Engineer: The target is a DNA-binding transcriptional regulator of the MarR family, with this sequence: MNTRRETSTNSDRLQALAEFRYVLRRFLHFSEKAAARVGVAPQQHQLLLQVAGRPAGEPATVGYLAERLSLRHHSVVELSDRCVEAGLLVREPDPRDRRAVLLRLTPEGLRMLEELSDDHTRELHELGPQMIEALGRLVR

The starting binder is a nanobody: QVQLVESGGGLVQPRGSLRLSCAASGFTFSDYRMSWYRQAPGKEREMVSTIFLGASGTNYSDSVKGRFTISRDNAKNTVYLHMNSLKPEDTAVYYCNAARYSDSPWGQGTQVTVSS

Backbone model:
């Protein structure tokens, strides 16, 4: 009796989910190409962004970044090694905990992140309304 | 008249070495990040290595790290790629790229072929 209604509701939901995944994929492809143009891997870009965009008072520890990036601790260490080798990050001892390490952007790392952020903001003027539309169909 | 001219490509046997050069003109070379990209037939162009301002900051793709070395000489407006332990998978056209903001000129490419 109510199977056809559930099927129609599932089809509408599947259409909205498909659109959301499509728009998200387009944005991620843009982001990957933008990172490549400035000579970094997508994960290096994301690490820099999470360091620079952390809330006030939040120390840029490996643990914090592992949570933000959904990566294991050792993966964040390896990723940060590559960013340090590229001259985009530095490591500093945490003055409150000599065993802990804080990450900071270098001036070059900040300039690069600002360039990427300008590019991403321009792209989001194009894709943002589509993302909002797709999400609005799902979370209302 | 922005120009990037690659040279040093050629045919080399596996485990061999090559040095690529890219001579730049028409812009302030020291203000640009310099990169090498490569494109194999049927594949997308991929980043190989980047050297950042200050000549000590470098980045490498996982596939070349430990085998390739990028360097730059700002006095000569030239970027280099020393390629060691070459593999057939390194066969591609190698492109030089200079990047600053959205200004990103490219060279015409130099062919590197690694065959037994």
């Amino acid at each position: 009796m109510n199977t056809r209604r559930e099927t129609s509701t599932n089809s509408d939901r599947l259409q909205a989910l498909a659109e959301f995944r499509y728009v998200l994929r387009r944005f991620l492809h843009f982001s990957e190409k933008a990172a490549a143009r400035v000579g970094v891997a997508p994960q290096q870009h994301q690490l820099l962004l999470q360091v620079a965009g952390r809330p006030a008072g939040e120390p840029a520890t490996v643990g914090y970044l592992a949570e933000r990036l959904s990566l294991r601790h050792h993966s964040v260490v390896e990723l940060s090694d590559r960013c340090v080798e590229a001259g985009l990050l530095v490591r500093e001892p945490d003055p409150r905990d000599r065993r802990a390490v804080l990450l900071r952007l270098t001036p070059e790392g900040l300039r690069m992140l600002e360039e990427l952020s300008d590019d991403h903001t321009r792209e989001l003027h194009e894709l943002g309304p589509q993302m909002i539309e797709a999400l609005g169909r799902l979370v209302r | 008249q922005v120009q990037l001219v690659e040279s040093g490509g050629g045919l080399v046997q596996p485990r061999g070495s090559l040095r690529l050069s890219c001579a730049a003109s028409g812009f302030t070379f020291s203000d640009y990040r310099m990169s090498w990209y490569r494109q194999a037939p049927g594949k997308e162009r991929e980043m190989v290595s980047t050297i950042f301002l200050g000549a000590s900051g470098t980045n490498y793709s996982d596939s070349v790290k430990g085998r390739f070395t990028i360097s730059r000489d700002n006095a000569k407006n030239t970027v280099y790629l020393h390629m060691n332990s070459l593999k057939p998978e390194d066969t591609a056209v190698y492109y030089c790229n200079a990047a600053r903001y959205s200004d990103s000129p490219w060279g015409q490419g130099t062919q590197v072929t690694v065959s037994s």

How does it sit on the target?

Analyst: Every structure and binding effect described here is computed, not measured. Numbering is sequential along each chain, with no antibody scheme.

The site spans target helices and adjoining loops. In the binder's CDR2, Phe52 rests against target Ala86, Leu88 and Met112, Thr58 pairs its backbone with those of Glu85 and Ala86, and Asn59 hydrogen-bonds to Gln44 and the Gly39 backbone. CDR1's Arg33 forms salt bridges with target Glu108 and Glu115, and CDR3's Tyr101 lies against Glu115. From the framework, Asp62 pairs with target Arg82, and Lys65 with Glu85.

Engineer: With that as the parent, what do the binder mutations p.Gly57Pro and p.Tyr101Arg do?

Analyst: Predicted affinity falls sharply. In the parent, Gly57 of CDR2 grazes target Glu85, Ala86 and Gly87, and proline may distort the backbone there. Arg101 could in principle pair with Glu115, but the candidate has no reliable pose, and the two effects cannot be separated.

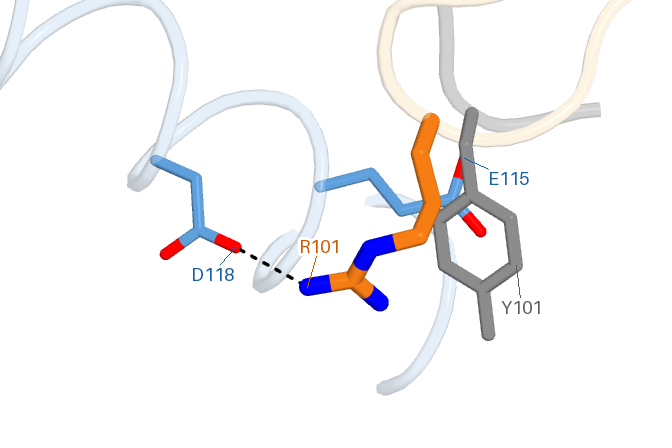
The p.Tyr101Arg site, with the old side chain in gray, the new one in orange, and target Glu115 and Asp118 in blue. Dashes in these pictures mark polar contacts in a single prediction; only those that persist from model to model count as bonds in the text.

Engineer: What about p.Leu53Arg in CDR2?

Analyst: Computed binding goes down. Leu53 lies against target Glu108, so a positive charge looks like a natural partner, yet no dependable pose emerges. The position may prefer a compact hydrophobic side chain.

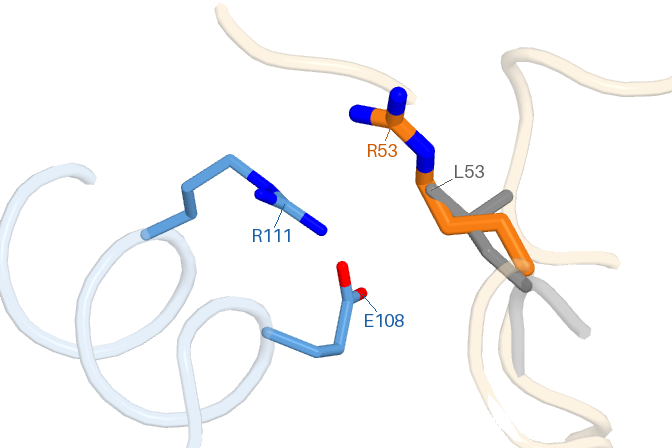
The p.Leu53Arg mutation beside target Glu108 and Arg111.

Engineer: And p.Gly57Thr by itself?

Analyst: It is predicted to weaken binding greatly. Glycine's light contact with target Glu85 through Gly87 understates its importance. The candidate's placement is uncertain, but threonine plausibly crowds that stretch or disfavors a backbone shape that glycine adopts easily.

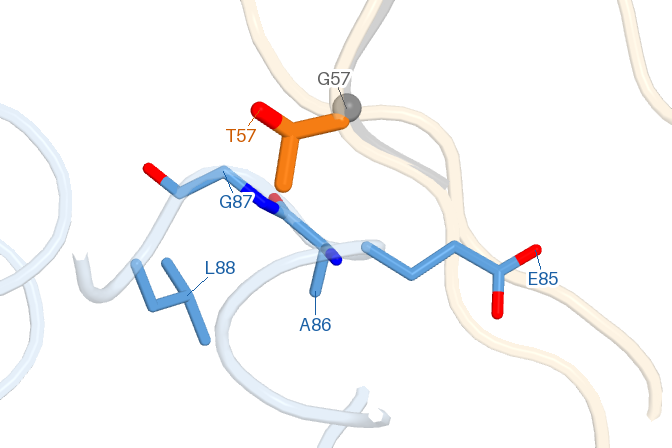
The p.Gly57Thr variant laid onto the parent's pose, near target Glu85, Ala86, Gly87 and Leu88.

Engineer: How does p.Arg33Asn with p.Ser56Ile fare?

Analyst: Predicted binding is much reduced. Short, neutral asparagine cannot reproduce Arg33's salt bridges to target Glu108 and Glu115, which is a likely cost. Ser56 only brushes Glu85, but with no trustworthy pose and both changed together, isoleucine may contribute too.

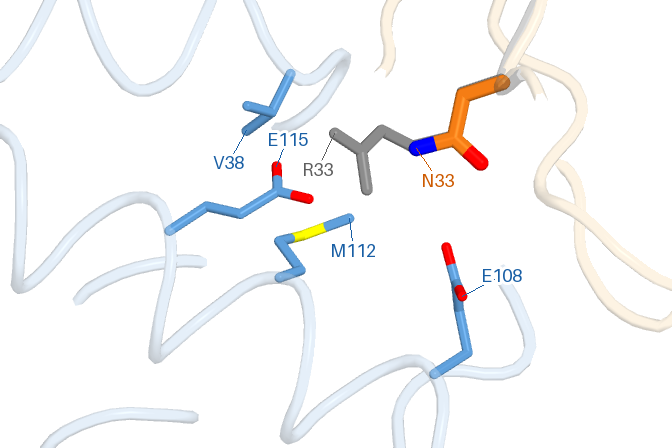
The p.Arg33Asn mutation on the parent's pose, with target Val38, Glu108, Met112 and Glu115.

Engineer: What happens with p.Phe52Pro and p.Asn59Tyr?

Analyst: Computed binding drops steeply. Proline removes the ring that covers target Ala86, Leu88 and Met112, while tyrosine replaces the small amide that bonds to Gly39 and Gln44. Either loss could explain it, and the new contacts are unresolved.

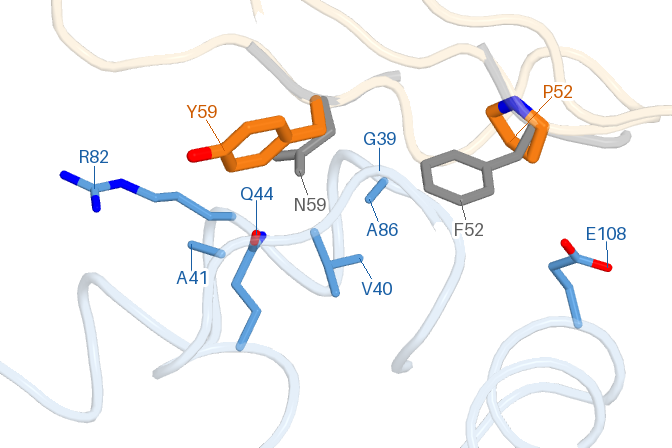
The p.Phe52Pro and p.Asn59Tyr mutations on the parent's pose, near target Gly39, Gln44, Ala86 and Glu108.

Engineer: Take p.Gly57Tyr together with p.Asn97Val.

Analyst: Predicted affinity falls a long way, leaving no credible pose. Asn97 in CDR3 only skims target Arg37, and its role is unclear. A large ring at binder position 57 probably fits poorly against target Glu85 through Gly87, in keeping with the threonine result.

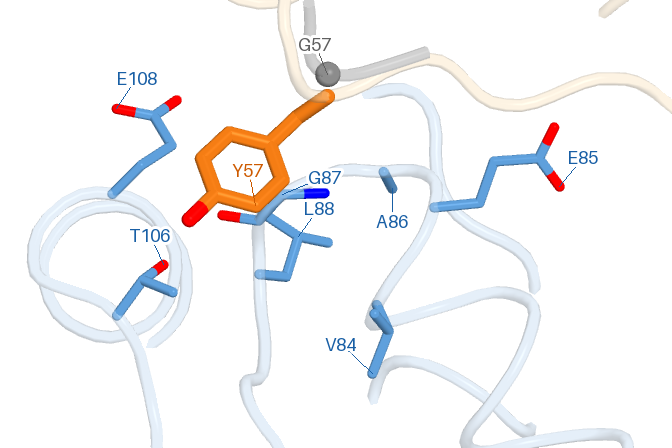
The p.Gly57Tyr mutation overlaid on the parent's pose, with target Val84 through Leu88, Thr106 and Glu108.

Engineer: What of p.Phe52Tyr and p.Tyr101Phe?

Analyst: The pair is predicted to weaken binding severely. Position 52 gains a hydroxyl, which may be costly to bury against target Leu88 and Met112, while position 101 loses one near Glu115. Neither ring can be placed with confidence, so either small change might be responsible.

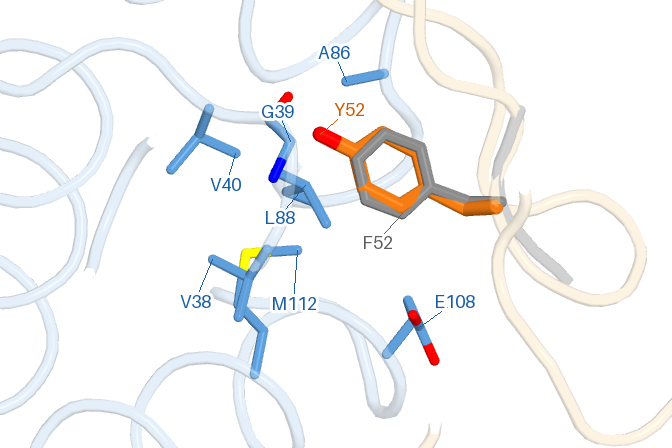
The p.Phe52Tyr mutation on the parent's pose, among target Val38, Ala86, Leu88 and Met112.

Engineer: And p.Gly54Asp with p.Ala55Gly, both in CDR2?

Analyst: Predicted binding is reduced. Neither parent residue touches the target steadily, and the candidate has no settled pose, so contacts do not explain this. Added negative charge near an acidic surface, or a looser loop, might.

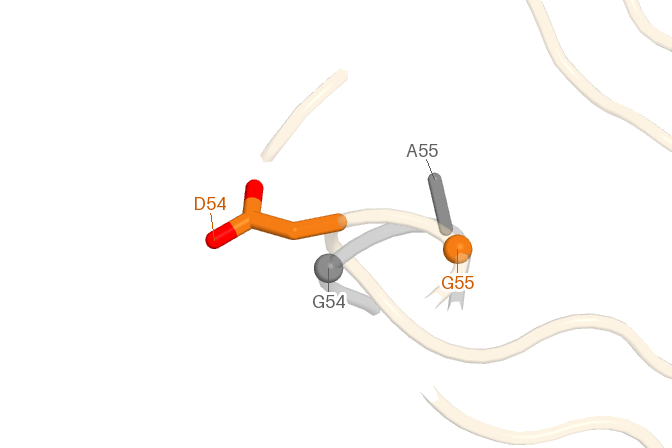
The p.Gly54Asp and p.Ala55Gly mutations, with no target residue close enough to draw.

Engineer: What does p.Asn59Thr do alone?

Analyst: Computed binding goes down heavily. Asn59 bonds to target Gly39 and Gln44 while leaning on Ala86. Threonine is also polar, but it is shorter and branched, and probably cannot span both partners. No firm pose confirms that.

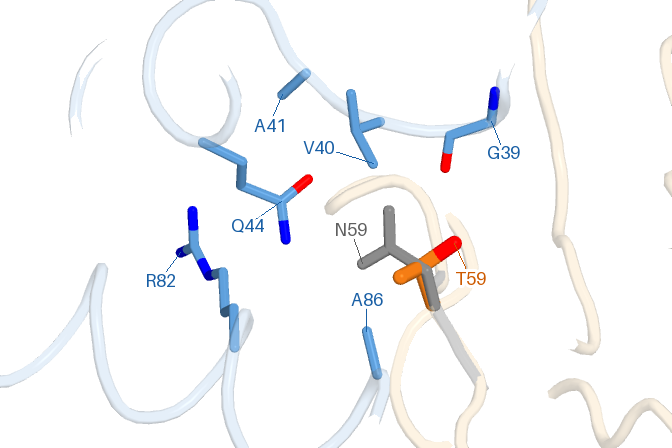
The p.Asn59Thr variant laid onto the parent's pose, with target Gly39, Gln44, Arg82 and Ala86.

Engineer: How about p.Phe52Glu?

Analyst: Predicted affinity falls drastically. This single mutation shows that position 52 matters in its own right. Although the new arrangement is uncertain, a carboxylate should suit the hydrophobic patch of target Ala86, Leu88 and Met112 poorly, and nearby Glu108 may repel it.

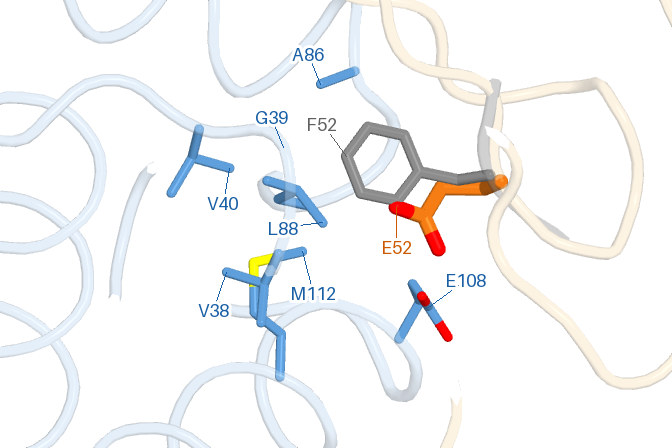
The p.Phe52Glu variant on the parent's pose, with target Ala86, Leu88, Glu108 and Met112.

Engineer: What comes of p.Leu53Ile with p.Gly54Ser?

Analyst: Predicted affinity rises, and this candidate becomes the parent. Where Leu53 simply rests against target Glu108, Ile53 makes a backbone hydrogen bond to it, and Ser54 now touches it lightly. Elsewhere, binder Arg33 gains contact with target Val38, and Tyr101 gains a hydrogen bond to Asp118. The loop may be settling into a shape that presents its backbone to the glutamate, though neither mutation can take sole credit.

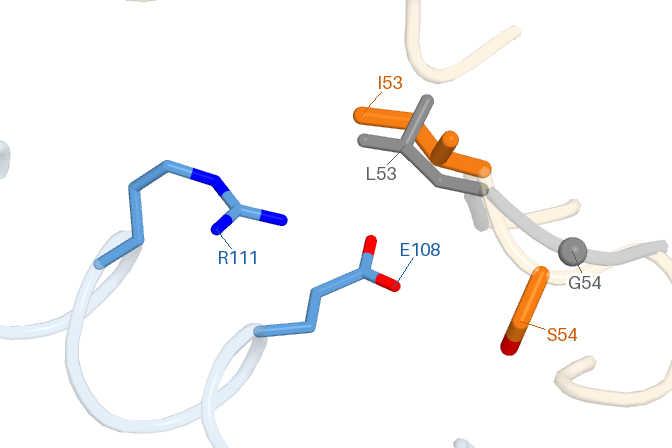
The p.Leu53Ile and p.Gly54Ser mutations beside target Glu108 and Arg111.

Engineer: On that parent, what do p.Ser30Gly and p.Tyr101Pro do?

Analyst: Predicted binding is greatly reduced, so neither is kept. Ser30 in CDR1 has no lasting target contact, whereas Tyr101 lies against target Glu115 and Asp118 and hydrogen-bonds to both, with a backbone bond in the case of Glu115. Lacking a reliable pose, the cause could be those altered contacts, a more flexible CDR1, or the combination.

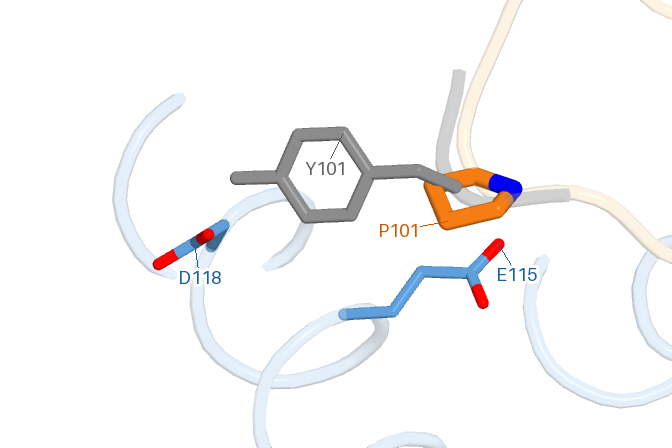
The p.Tyr101Pro mutation with target Glu115 and Asp118.

Engineer: And p.Ser54Gln with p.Tyr101His?

Analyst: Computed binding goes up, and both carry forward. Gln54 turns serine's glancing contact with target Glu108 into a backbone hydrogen bond. His101 keeps the packing and backbone bond with Glu115 but lacks tyrosine's contacts with Asp118. A firmer hold on Glu108 may account for the gain, though the smaller ring could also help.

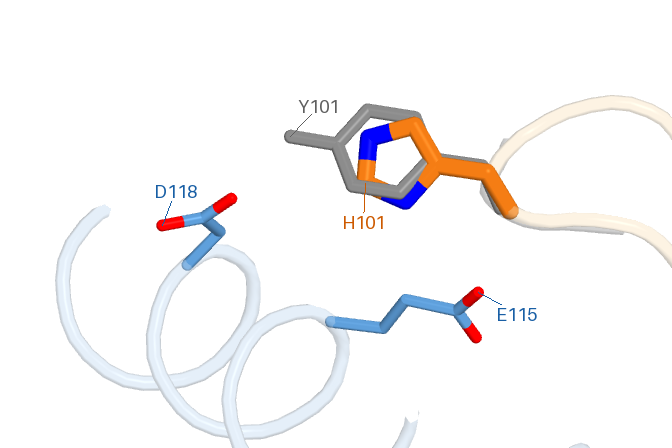
The p.Tyr101His mutation with target Glu115 and Asp118.

Engineer: How do p.Gly57Ala and p.Asn59Glu compare with this parent?

Analyst: They are predicted to weaken binding substantially, and no clear pose results. Alanine adds a methyl beside target Glu85 through Gly87, and glutamate lacks the amide donor that Asn59 probably offers the Gly39 backbone. Both positions are sensitive to single mutations, so both are suspects.

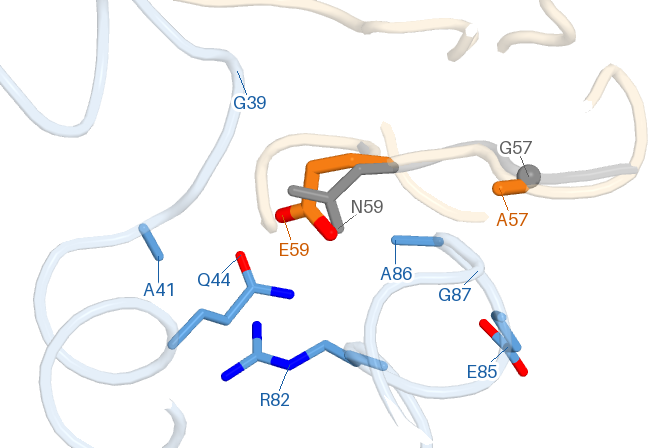
The p.Gly57Ala and p.Asn59Glu mutations on the parent's pose, near target Gly39, Gln44, Glu85 and Ala86.

Engineer: What about p.Phe52Leu with p.Gly57Leu?

Analyst: Predicted affinity falls far below the parent's. Phe52 here contacts target Ala86, Leu88, Glu108 and Met112, and leucine may cover that surface less fully. Leu57 adds bulk where glycine just skirts the target. The pose is indeterminate, and the pair cannot show whether leucine alone is tolerated at 52.

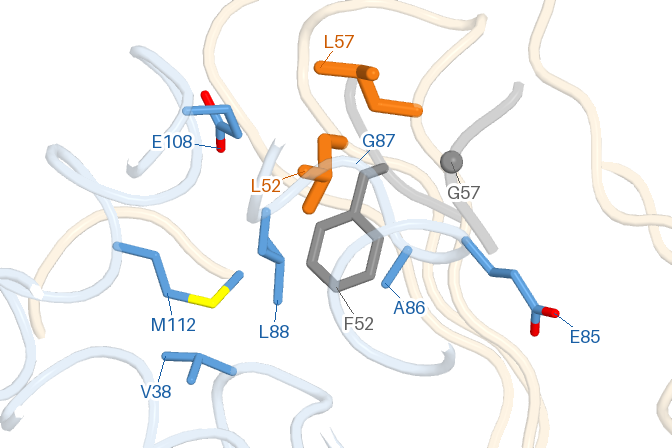
The p.Phe52Leu and p.Gly57Leu mutations with target Glu85 through Leu88, Glu108 and Met112.

Engineer: And p.His101Pro by itself?

Analyst: Predicted binding is improved, and the mutation is kept. Histidine engages only target Glu115, whereas proline gives up the backbone bond and nestles among Val38, Glu115, Leu116 and Asp119. Its compact nonpolar ring seems to suit this spot between helices.

The surrounding contacts shift too. Binder Ala99 gains target Val38, Arg33 trades Val38 for Met112, and Met47 gains Ala36. The hydrogen bonds from binder Tyr37 to Ala36 and from Thr58 to Ala86 disappear. The earlier Pro101 candidate differs in having Gly30 and Ser54, so its poor result apparently depends on that context.

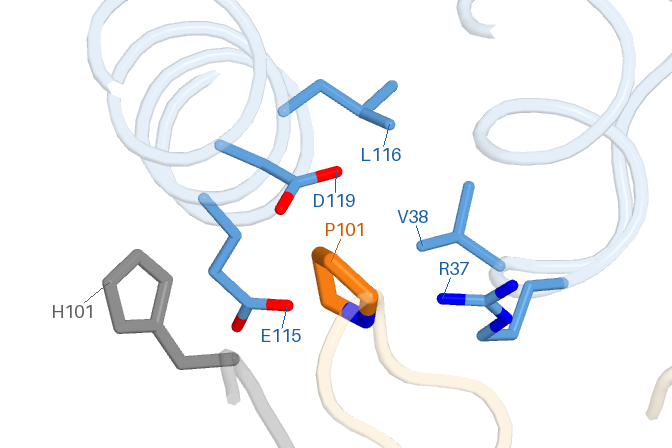
The p.His101Pro site, with the old binder laid onto the new pose, near target Arg37, Val38, Glu115, Leu116 and Asp119.

Engineer: Which design comes out best overall?

Analyst: The one carrying p.Leu53Ile, p.Gly54Gln and p.Tyr101Pro relative to the start: QVQLVESGGGLVQPRGSLRLSCAASGFTFSDYRMSWYRQAPGKEREMVSTIFIQASGTNYSDSVKGRFTISRDNAKNTVYLHMNSLKPEDTAVYYCNAARPSDSPWGQGTQVTVSS

Its predicted binding is far better than the starting design's, and its interface is modelled with confidence. That interface also includes salt bridges from binder Glu44 to target Lys33 and from binder Asp103 to target Arg37, whose backbone bonds to binder Tyr37 and Arg100.

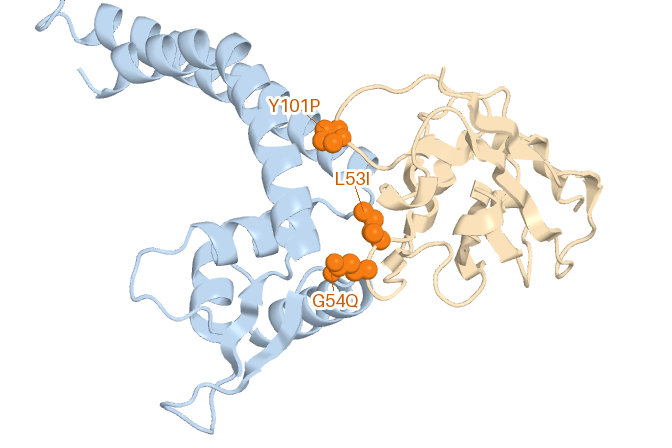
The whole final complex, with the target pale blue, the binder pale orange, and side chains that differ from the start as orange spheres.

Engineer: So what does this target want from a binder?

Analyst: The predictions favor a closely fitted CDR2: phenylalanine at 52 for the hydrophobic patch around target Ala86 and Leu88, glycine at 57 where the chains pass close, and asparagine at 59 to link target Gly39 and Gln44. They favor Ile53 and Gln54, which hold target Glu108 through backbone hydrogen bonds, though neither is tested alone. In that setting, with Ser30 retained, they prefer proline to histidine at 101, against target Val38 and Leu116.

Complementary charges surround this core, including binder Arg33, Asp62 and Lys65 opposite target Glu115, Arg82 and Glu85, although no candidate isolates their value. The predictions argue against a side chain at 57, a negative charge at 52, a replacement for the amide at 59, and arginine at 53, even with a target glutamate next to it.